Scientist: The target is bacterial ATPase P: MLKFSIPFRENYDIEELVFDYNGTLATDGKMAEAVYRRLVALARELRVTVITADTYGTVKKELENTGIEVRIISRERGTLEKKEYVESLGRQKVIAFGNGANDALMLEAAAIGVVVMNPEGVSLEAMAKGDLMVASITDALDLIDRPGRLVAGLRR

The starting minibinder is: MPNELTIPLPGAKVFEMSLRLPGGGVVRLEPATVDGETAVRVTRLDPSVPLTADDLKFIARVLAYEADDDDDAERARRLYERLAKAFLES

A model of the two together, with the target as the first chain:
Amino acid sequence: MLKFSIPFRENYDIEELVFDYNGTLATDGKMAEAVYRRLVALARELRVTVITADTYGTVKKELENTGIEVRIISRERGTLEKKEYVESLGRQKVIAFGNGANDALMLEAAAIGVVVMNPEGVSLEAMAKGDLMVASITDALDLIDRPGRLVAGLRR
Amino acid sequence: MPNELTIPLPGAKVFEMSLRLPGGGVVRLEPATVDGETAVRVTRLDPSVPLTADDLKFIARVLAYEADDDDDAERARRLYERLAKAFLES
């Protein structure tokens, strides 16, 4: 459980981290070993979900036995399904991470939406709906290890 | 180094958001107007942490995305040069 307060915004009691896979955790279909290790470490302390279409089942197999939940969504309704999943977890308990247009509703729904710059790019829709933008997935993961960075980035 | 800079960004859709920078600092981006044109106000939220060239490159890339779909690399380079002049050459 991750607890912190942001002056003039809210108190937070975060239990759930929800990550998009392609374009957020992965670049060109691959997640770096260092990112994988950090994600697994986070899953020991918070509930971690990777939300993806995973057409070939490769993400689910990659994360098997890690303690990370893989939530499968459809290609045609994925944007709405990501939002619905965040809502099902209790929006106020969730930090969501994404980069694409199909992440925008999820980012808006979460308590904190983090937009992750990725070599594959970032969508205007995600940028419009997120609360905080970071330069890389590594910087996004650092937010959780150092929640003072969330406070500094979002206080007024 | 100034704490705030307003940059004309004609044709852009500027979104209010915070950027956590690679060098450890943080800036706020806010919509603004300069001479009747769309602009962005960039505010350092922690002035004790200086902005680096890498920070300004990241800011420039974000602003290029907000400005238009055209040649983002060239726009980002021009925005970086303006940011560097304002923040690094103070």

Colleague: All structures and binding outcomes here are computed, not measured.

Scientist: The binder's Arg20 touches the target's Val134 and Arg149. Does changing arginine 20 to phenylalanine weaken the interaction?

Colleague: No, the predicted interaction tightens greatly, making this the running best. Phe20 keeps a backbone hydrogen bond to the target's Met133 and nestles among Leu132, Leu143, Arg149, Leu150, Gly153 and Leu154. It probably fills a hydrophobic pocket while removing repulsion from Arg149, which now bonds with the binder's backbone at Leu21 and Gly25.

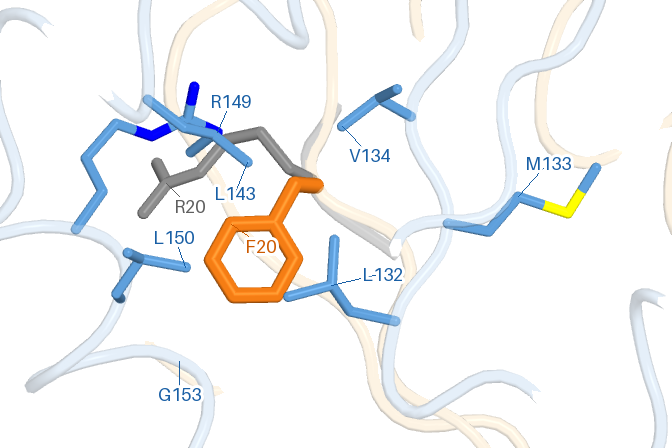
Arginine 20 to phenylalanine near the target's Leu143, Arg149 and Leu150, with the old side chain gray, the new orange and target residues blue. Dashes in these pictures mark polar contacts in a single prediction; the discussion ignores those that don't recur across predictions.

Scientist: The binder's Pro22 rests on the target's Ala135. Weaker or stronger with proline 22 to aspartate?

Colleague: Much weaker, as predicted, with no reliable placement on the target. Losing proline's rigidity or bringing negative charge near the target's Asp139 could be responsible.

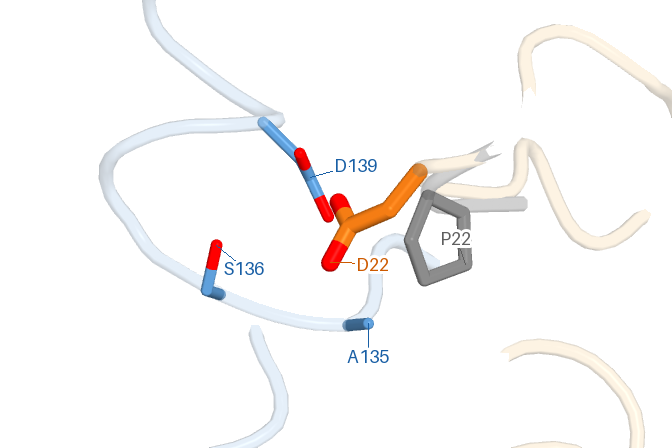
Proline 22 to aspartate, overlaid on the earlier pose near the target's Ala135 and Asp139.

Scientist: The binder's Arg61 touches the target's Met117 and hydrogen-bonds to Asn118's backbone. I'm curious whether arginine 61 to methionine holds the target more firmly.

Colleague: No, far less firmly in the prediction. Met61 still touches Met117, but its side chain cannot donate that hydrogen bond, which may explain the loss.

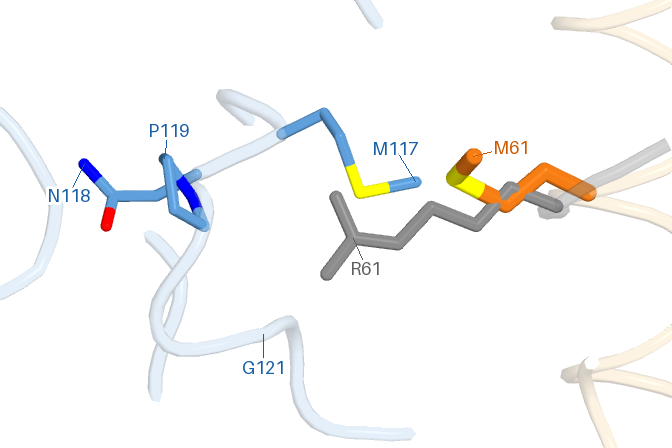
Arginine 61 to methionine beside the target's Met117 and Asn118.

Scientist: The binder's Phe20 occupies that pocket, and Leu45 grazes the target's Gly153. Does pairing phenylalanine 20 to glutamate with leucine 45 to valine weaken binding?

Colleague: Yes, predicted binding weakens greatly, and no dependable pose emerges. Burying a charge among leucines seems costly, but this step cannot separate the replacements.

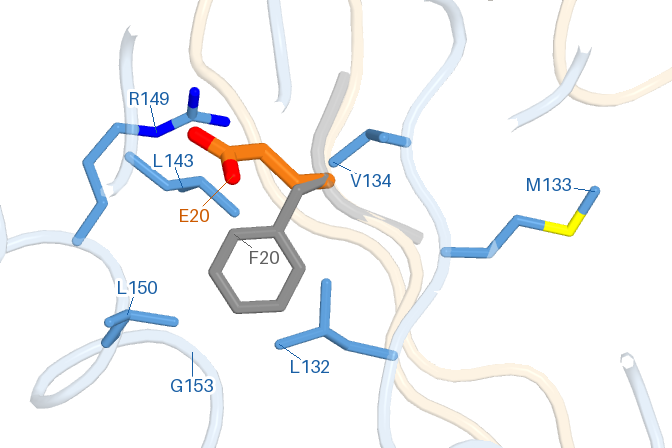
Phenylalanine 20 to glutamate, overlaid on the earlier pose near the target's Leu143, Arg149 and Leu150.

Scientist: The binder's Met17 touches the target's Met127 and Met133, while Tyr65 meets Met117, Gly121 and Val122. Weaker or stronger with methionine 17 to valine plus tyrosine 65 to phenylalanine?

Colleague: Much weaker, by prediction. Val17 reaches only the target's Leu132, Phe65 loses Gly121, and the binder's Phe15 leaves Met127. Valine may be too short, though either replacement could be responsible.

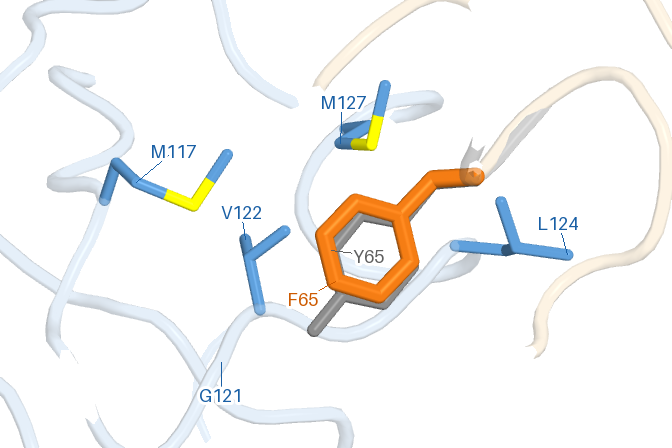
Tyrosine 65 to phenylalanine near the target's Met117, Gly121 and Val122.

Scientist: The binder's Leu21 bonds through its backbone to the target's Arg149. Does leucine 21 to serine give a firmer hold than the running best?

Colleague: No, the modelled hold is far looser. Both Ser21 and the binder's Gly25 lack the bonds to Arg149. Serine has the same backbone atoms, so leucine presumably helps position them.

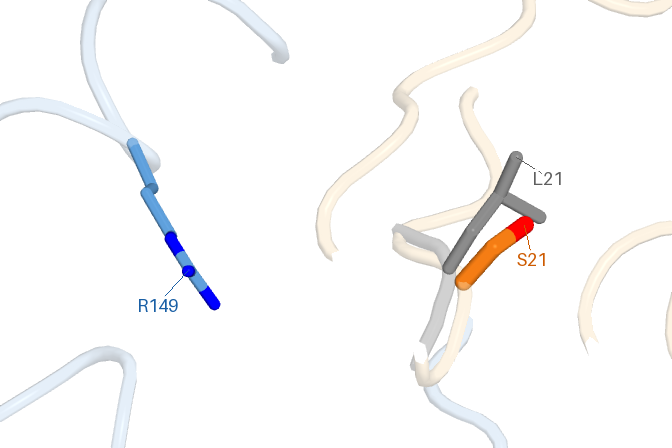
Leucine 21 to serine beside the target's Arg149.

Scientist: Phe58, on the binder's helix, covers the target's Met117, Met133, Val134 and Ala135. Does phenylalanine 58 to methionine weaken the interaction?

Colleague: Yes, sharply, in the prediction. Met58 touches the same residues, so its contacts don't explain the drop, though the binder's Gly25 loses its bond to Arg149. Perhaps a rigid ring fits this surface better.

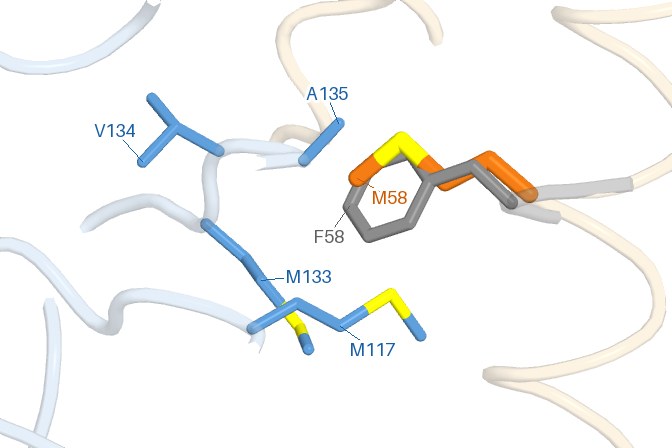
Phenylalanine 58 to methionine against the target's Met117, Met133, Val134 and Ala135.

Scientist: The binder's Phe15 lies against the target's Leu124, Met127 and Ala128. Weaker or stronger with phenylalanine 15 to arginine?

Colleague: Much weaker in the model, which cannot place the binder with confidence. That nonpolar patch probably accommodates a charge poorly.

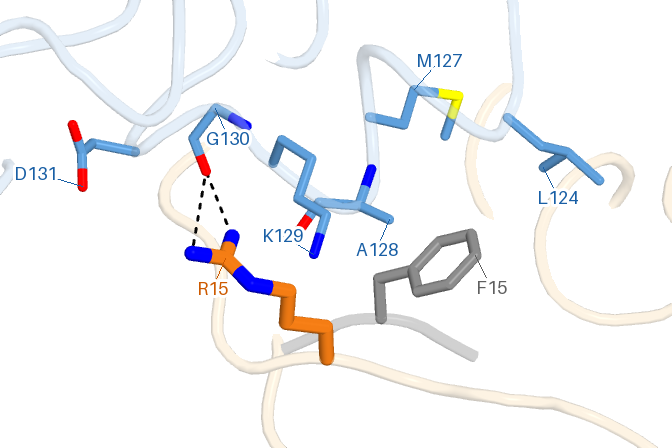
Phenylalanine 15 to arginine near the target's Leu124, Met127 and Ala128.

Scientist: The binder's Met17 contacts the target's Met127 and Met133. I'd like to know whether methionine 17 to leucine binds more firmly.

Colleague: Yes, more firmly as computed, and it becomes the running best. Leu17 keeps both contacts and adds the target's Leu132. It apparently combines a snug branched shape with the reach valine lacks.

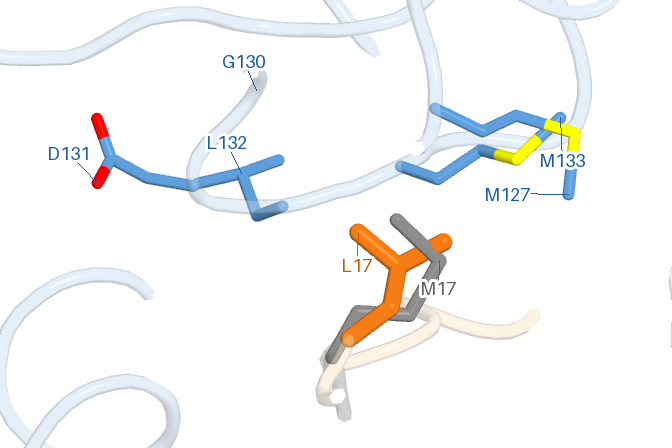
Methionine 17 to leucine among the target's Met127, Leu132 and Met133.

Scientist: The binder's Ser18 pairs backbones with the target's Met133, while Asp46 has no lasting target contact. Does serine 18 to methionine with aspartate 46 to serine weaken binding?

Colleague: Yes, predicted binding falls steeply, leaving no trustworthy pose. Contacts offer no explanation, and this step alone cannot single out either replacement.

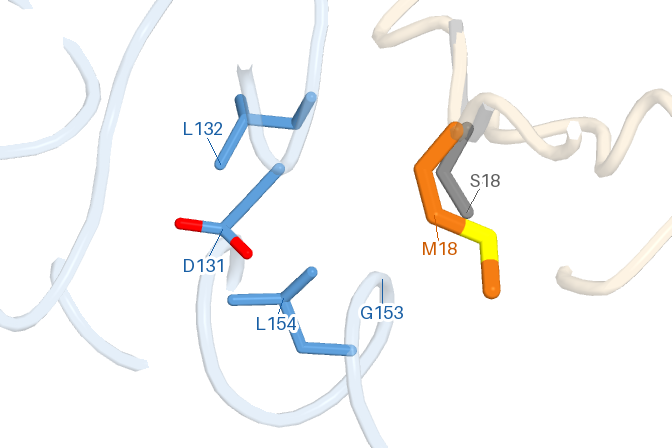
Serine 18 to methionine near the target's Asp131 and Leu132.

Scientist: The binder's Pro22 touches the target's Ala135, and Arg61 engages Met117 and Asn118. Weaker or stronger with proline 22 to histidine plus arginine 61 to phenylalanine?

Colleague: Weaker, as modelled. His22 hydrogen-bonds to the target's Asp139. Phe61 keeps Met117 but loses the Asn118 bond, and the binder's Tyr65 shifts off Met117. The new bond may not offset these losses, but the replacements' individual effects are unresolved.

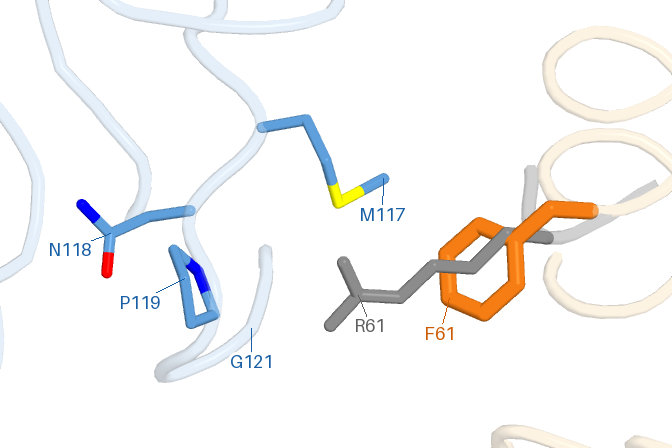
Arginine 61 to phenylalanine beside the target's Met117 and Asn118.

Scientist: The binder's Ser18 makes that backbone pairing with the target's Met133. Does serine 18 to methionine alone hold the target more firmly?

Colleague: No, about as firmly in the prediction, so the running best stays. Met18 keeps the pairing and adds the target's Leu132, suggesting the backbone matters most here. The earlier paired loss therefore implicates replacing Asp46, alone or in combination.

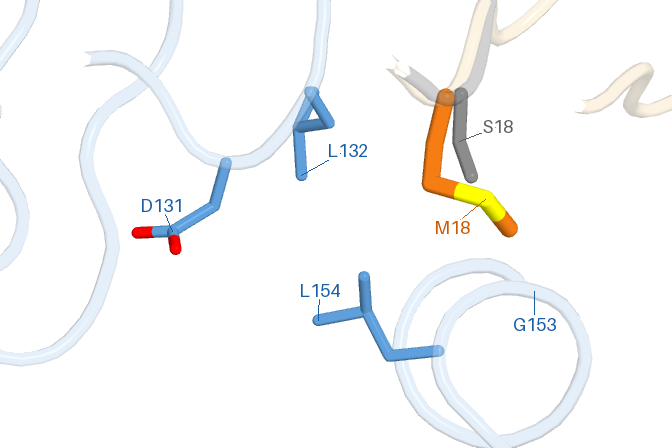
Serine 18 to methionine beside the target's Leu132 and Gly153.

Scientist: The binder's Phe58 spans the target's Met117, Met133, Val134 and Ala135. Does phenylalanine 58 to leucine weaken the interaction?

Colleague: Yes, the predicted interaction weakens greatly. Leu58 retains only Met117 and Ala135, and the binder's Leu21 loses its bond to Arg149. Together with the methionine result, this suggests hydrophobicity alone cannot replace the broad ring.

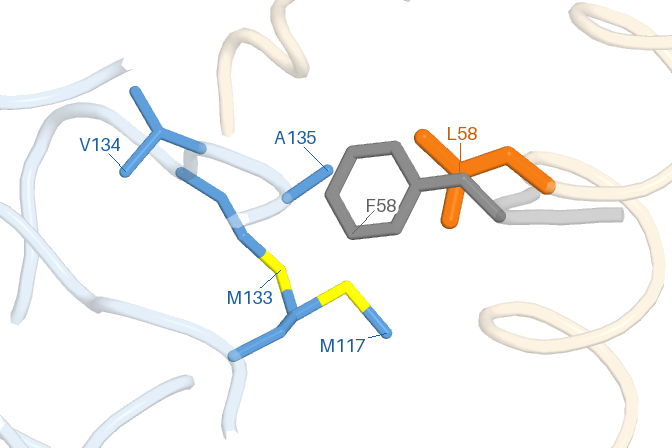
Phenylalanine 58 to leucine near the target's Met117, Met133, Val134 and Ala135.

Scientist: The binder's Ser18 pairs with the target's Met133, and Glu66 touches Met127. Weaker or stronger with serine 18 to methionine plus glutamate 66 to methionine?

Colleague: Stronger, by prediction, and both replacements enter the running best. Met18 again touches the target's Leu132, Met66 lies against Met127, and the binder's Tyr65 regains Met127. Since Met18 alone changes little, the gain probably comes from removing charge at 66 beside a nonpolar surface, possibly with help from Met18.

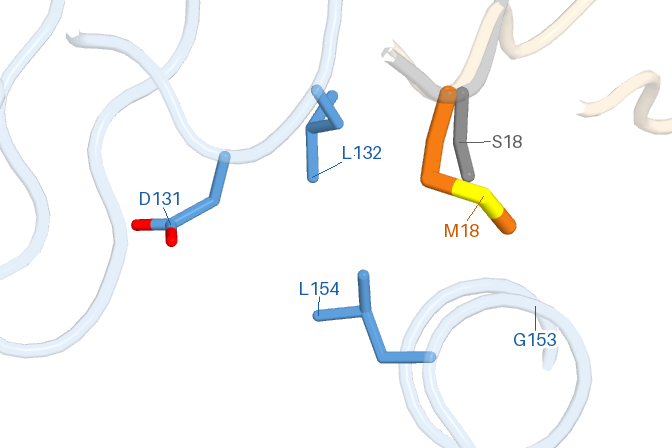
Serine 18 to methionine near the target's Leu132 and Leu154.

Scientist: The binder's Phe15 covers the target's Leu124, Met127 and Ala128. I wonder whether phenylalanine 15 to methionine binds more firmly than the running best.

Colleague: No, just about as firmly in the model, so Phe15 stays. Met15 touches the same residues. Given the arginine result, this patch seems to need hydrophobic bulk, but not necessarily a ring.

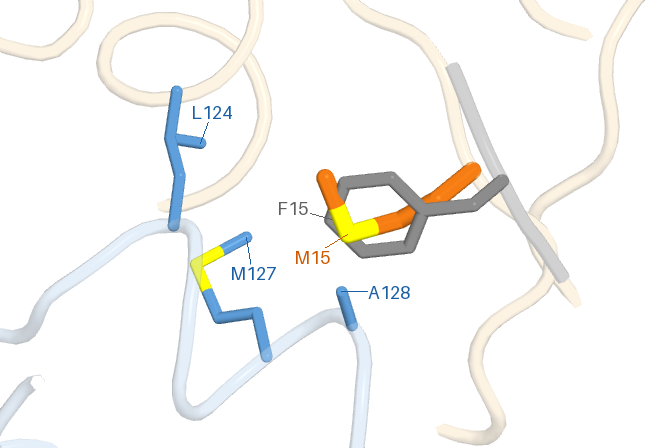
Phenylalanine 15 to methionine against the target's Leu124, Met127 and Ala128.

Scientist: The binder's Met66 touches the target's Met127. Does methionine 66 to phenylalanine weaken the interaction?

Colleague: No, the predicted interaction is essentially unaffected, and Met66 stays. Phe66 also reaches the target's Leu124, whose backbone gains a hydrogen bond from the binder's Asp69. Either hydrophobic side chain appears sufficient.

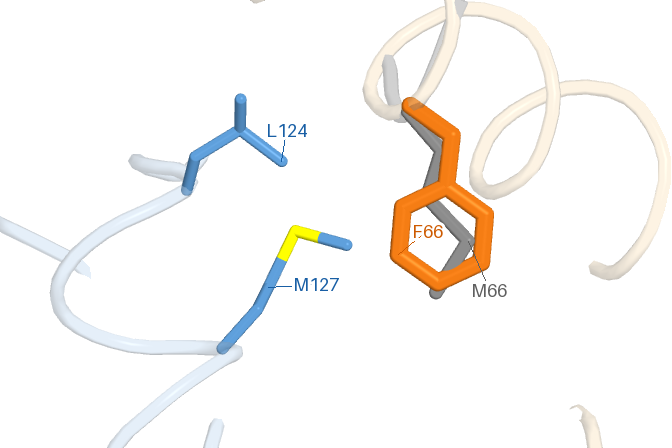
Methionine 66 to phenylalanine beside the target's Leu124 and Met127.

Scientist: The binder's Leu45 only brushes the target's Gly153. Weaker or stronger with leucine 45 to isoleucine?

Colleague: Neither, as computed, so Leu45 stays. Ile45 skims the target's Ala152 instead, probably too peripheral a contact to matter.

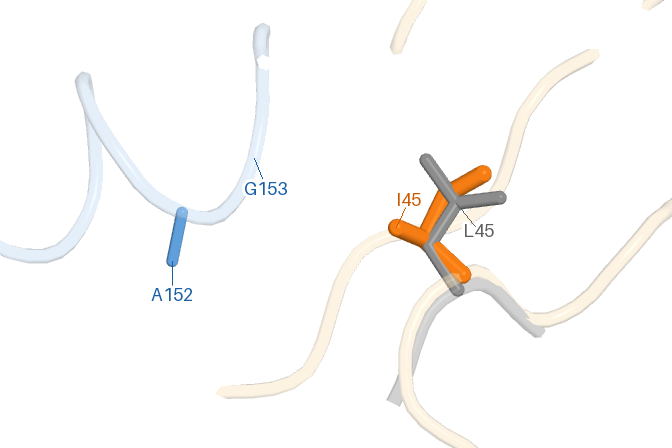
Leucine 45 to isoleucine near the target's Ala152 and Gly153.

Scientist: Which design comes out best overall?

Colleague: The one carrying Leu17, Met18, Phe20 and Met66, predicted to bind far better than the start: MPNELTIPLPGAKVFELMLFLPGGGVVRLEPATVDGETAVRVTRLDPSVPLTADDLKFIARVLAYMADDDDDAERARRLYERLAKAFLES

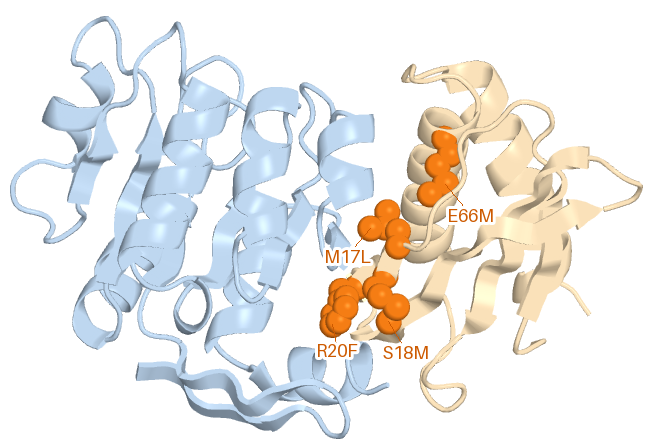
The final complex, with the target pale blue, the binder pale orange and side chains differing from the start as orange spheres.

Scientist: What does this target want from a binder?

Colleague: The predictions favor a strand that pairs with the target's Met133 backbone, flanked by hydrophobic side chains. The binder's Phe20 fills the pocket by the target's Leu143 and Leu150, and Phe58 lays a ring across Met117 and Met133. Around the target's Met127, they favor leucine at binder position 17 and phenylalanine or methionine at 15 and 66.

They also favor keeping the binder's Arg61 for its hydrogen bond, Leu21 and Pro22 for their likely shaping of the backbone, and, more tentatively, Asp46 and Tyr65. Positions 18 and 45 allow some variation. They disfavor charge at 15, 20 and probably 66, aspartate at 22, and giving up the ring at 58.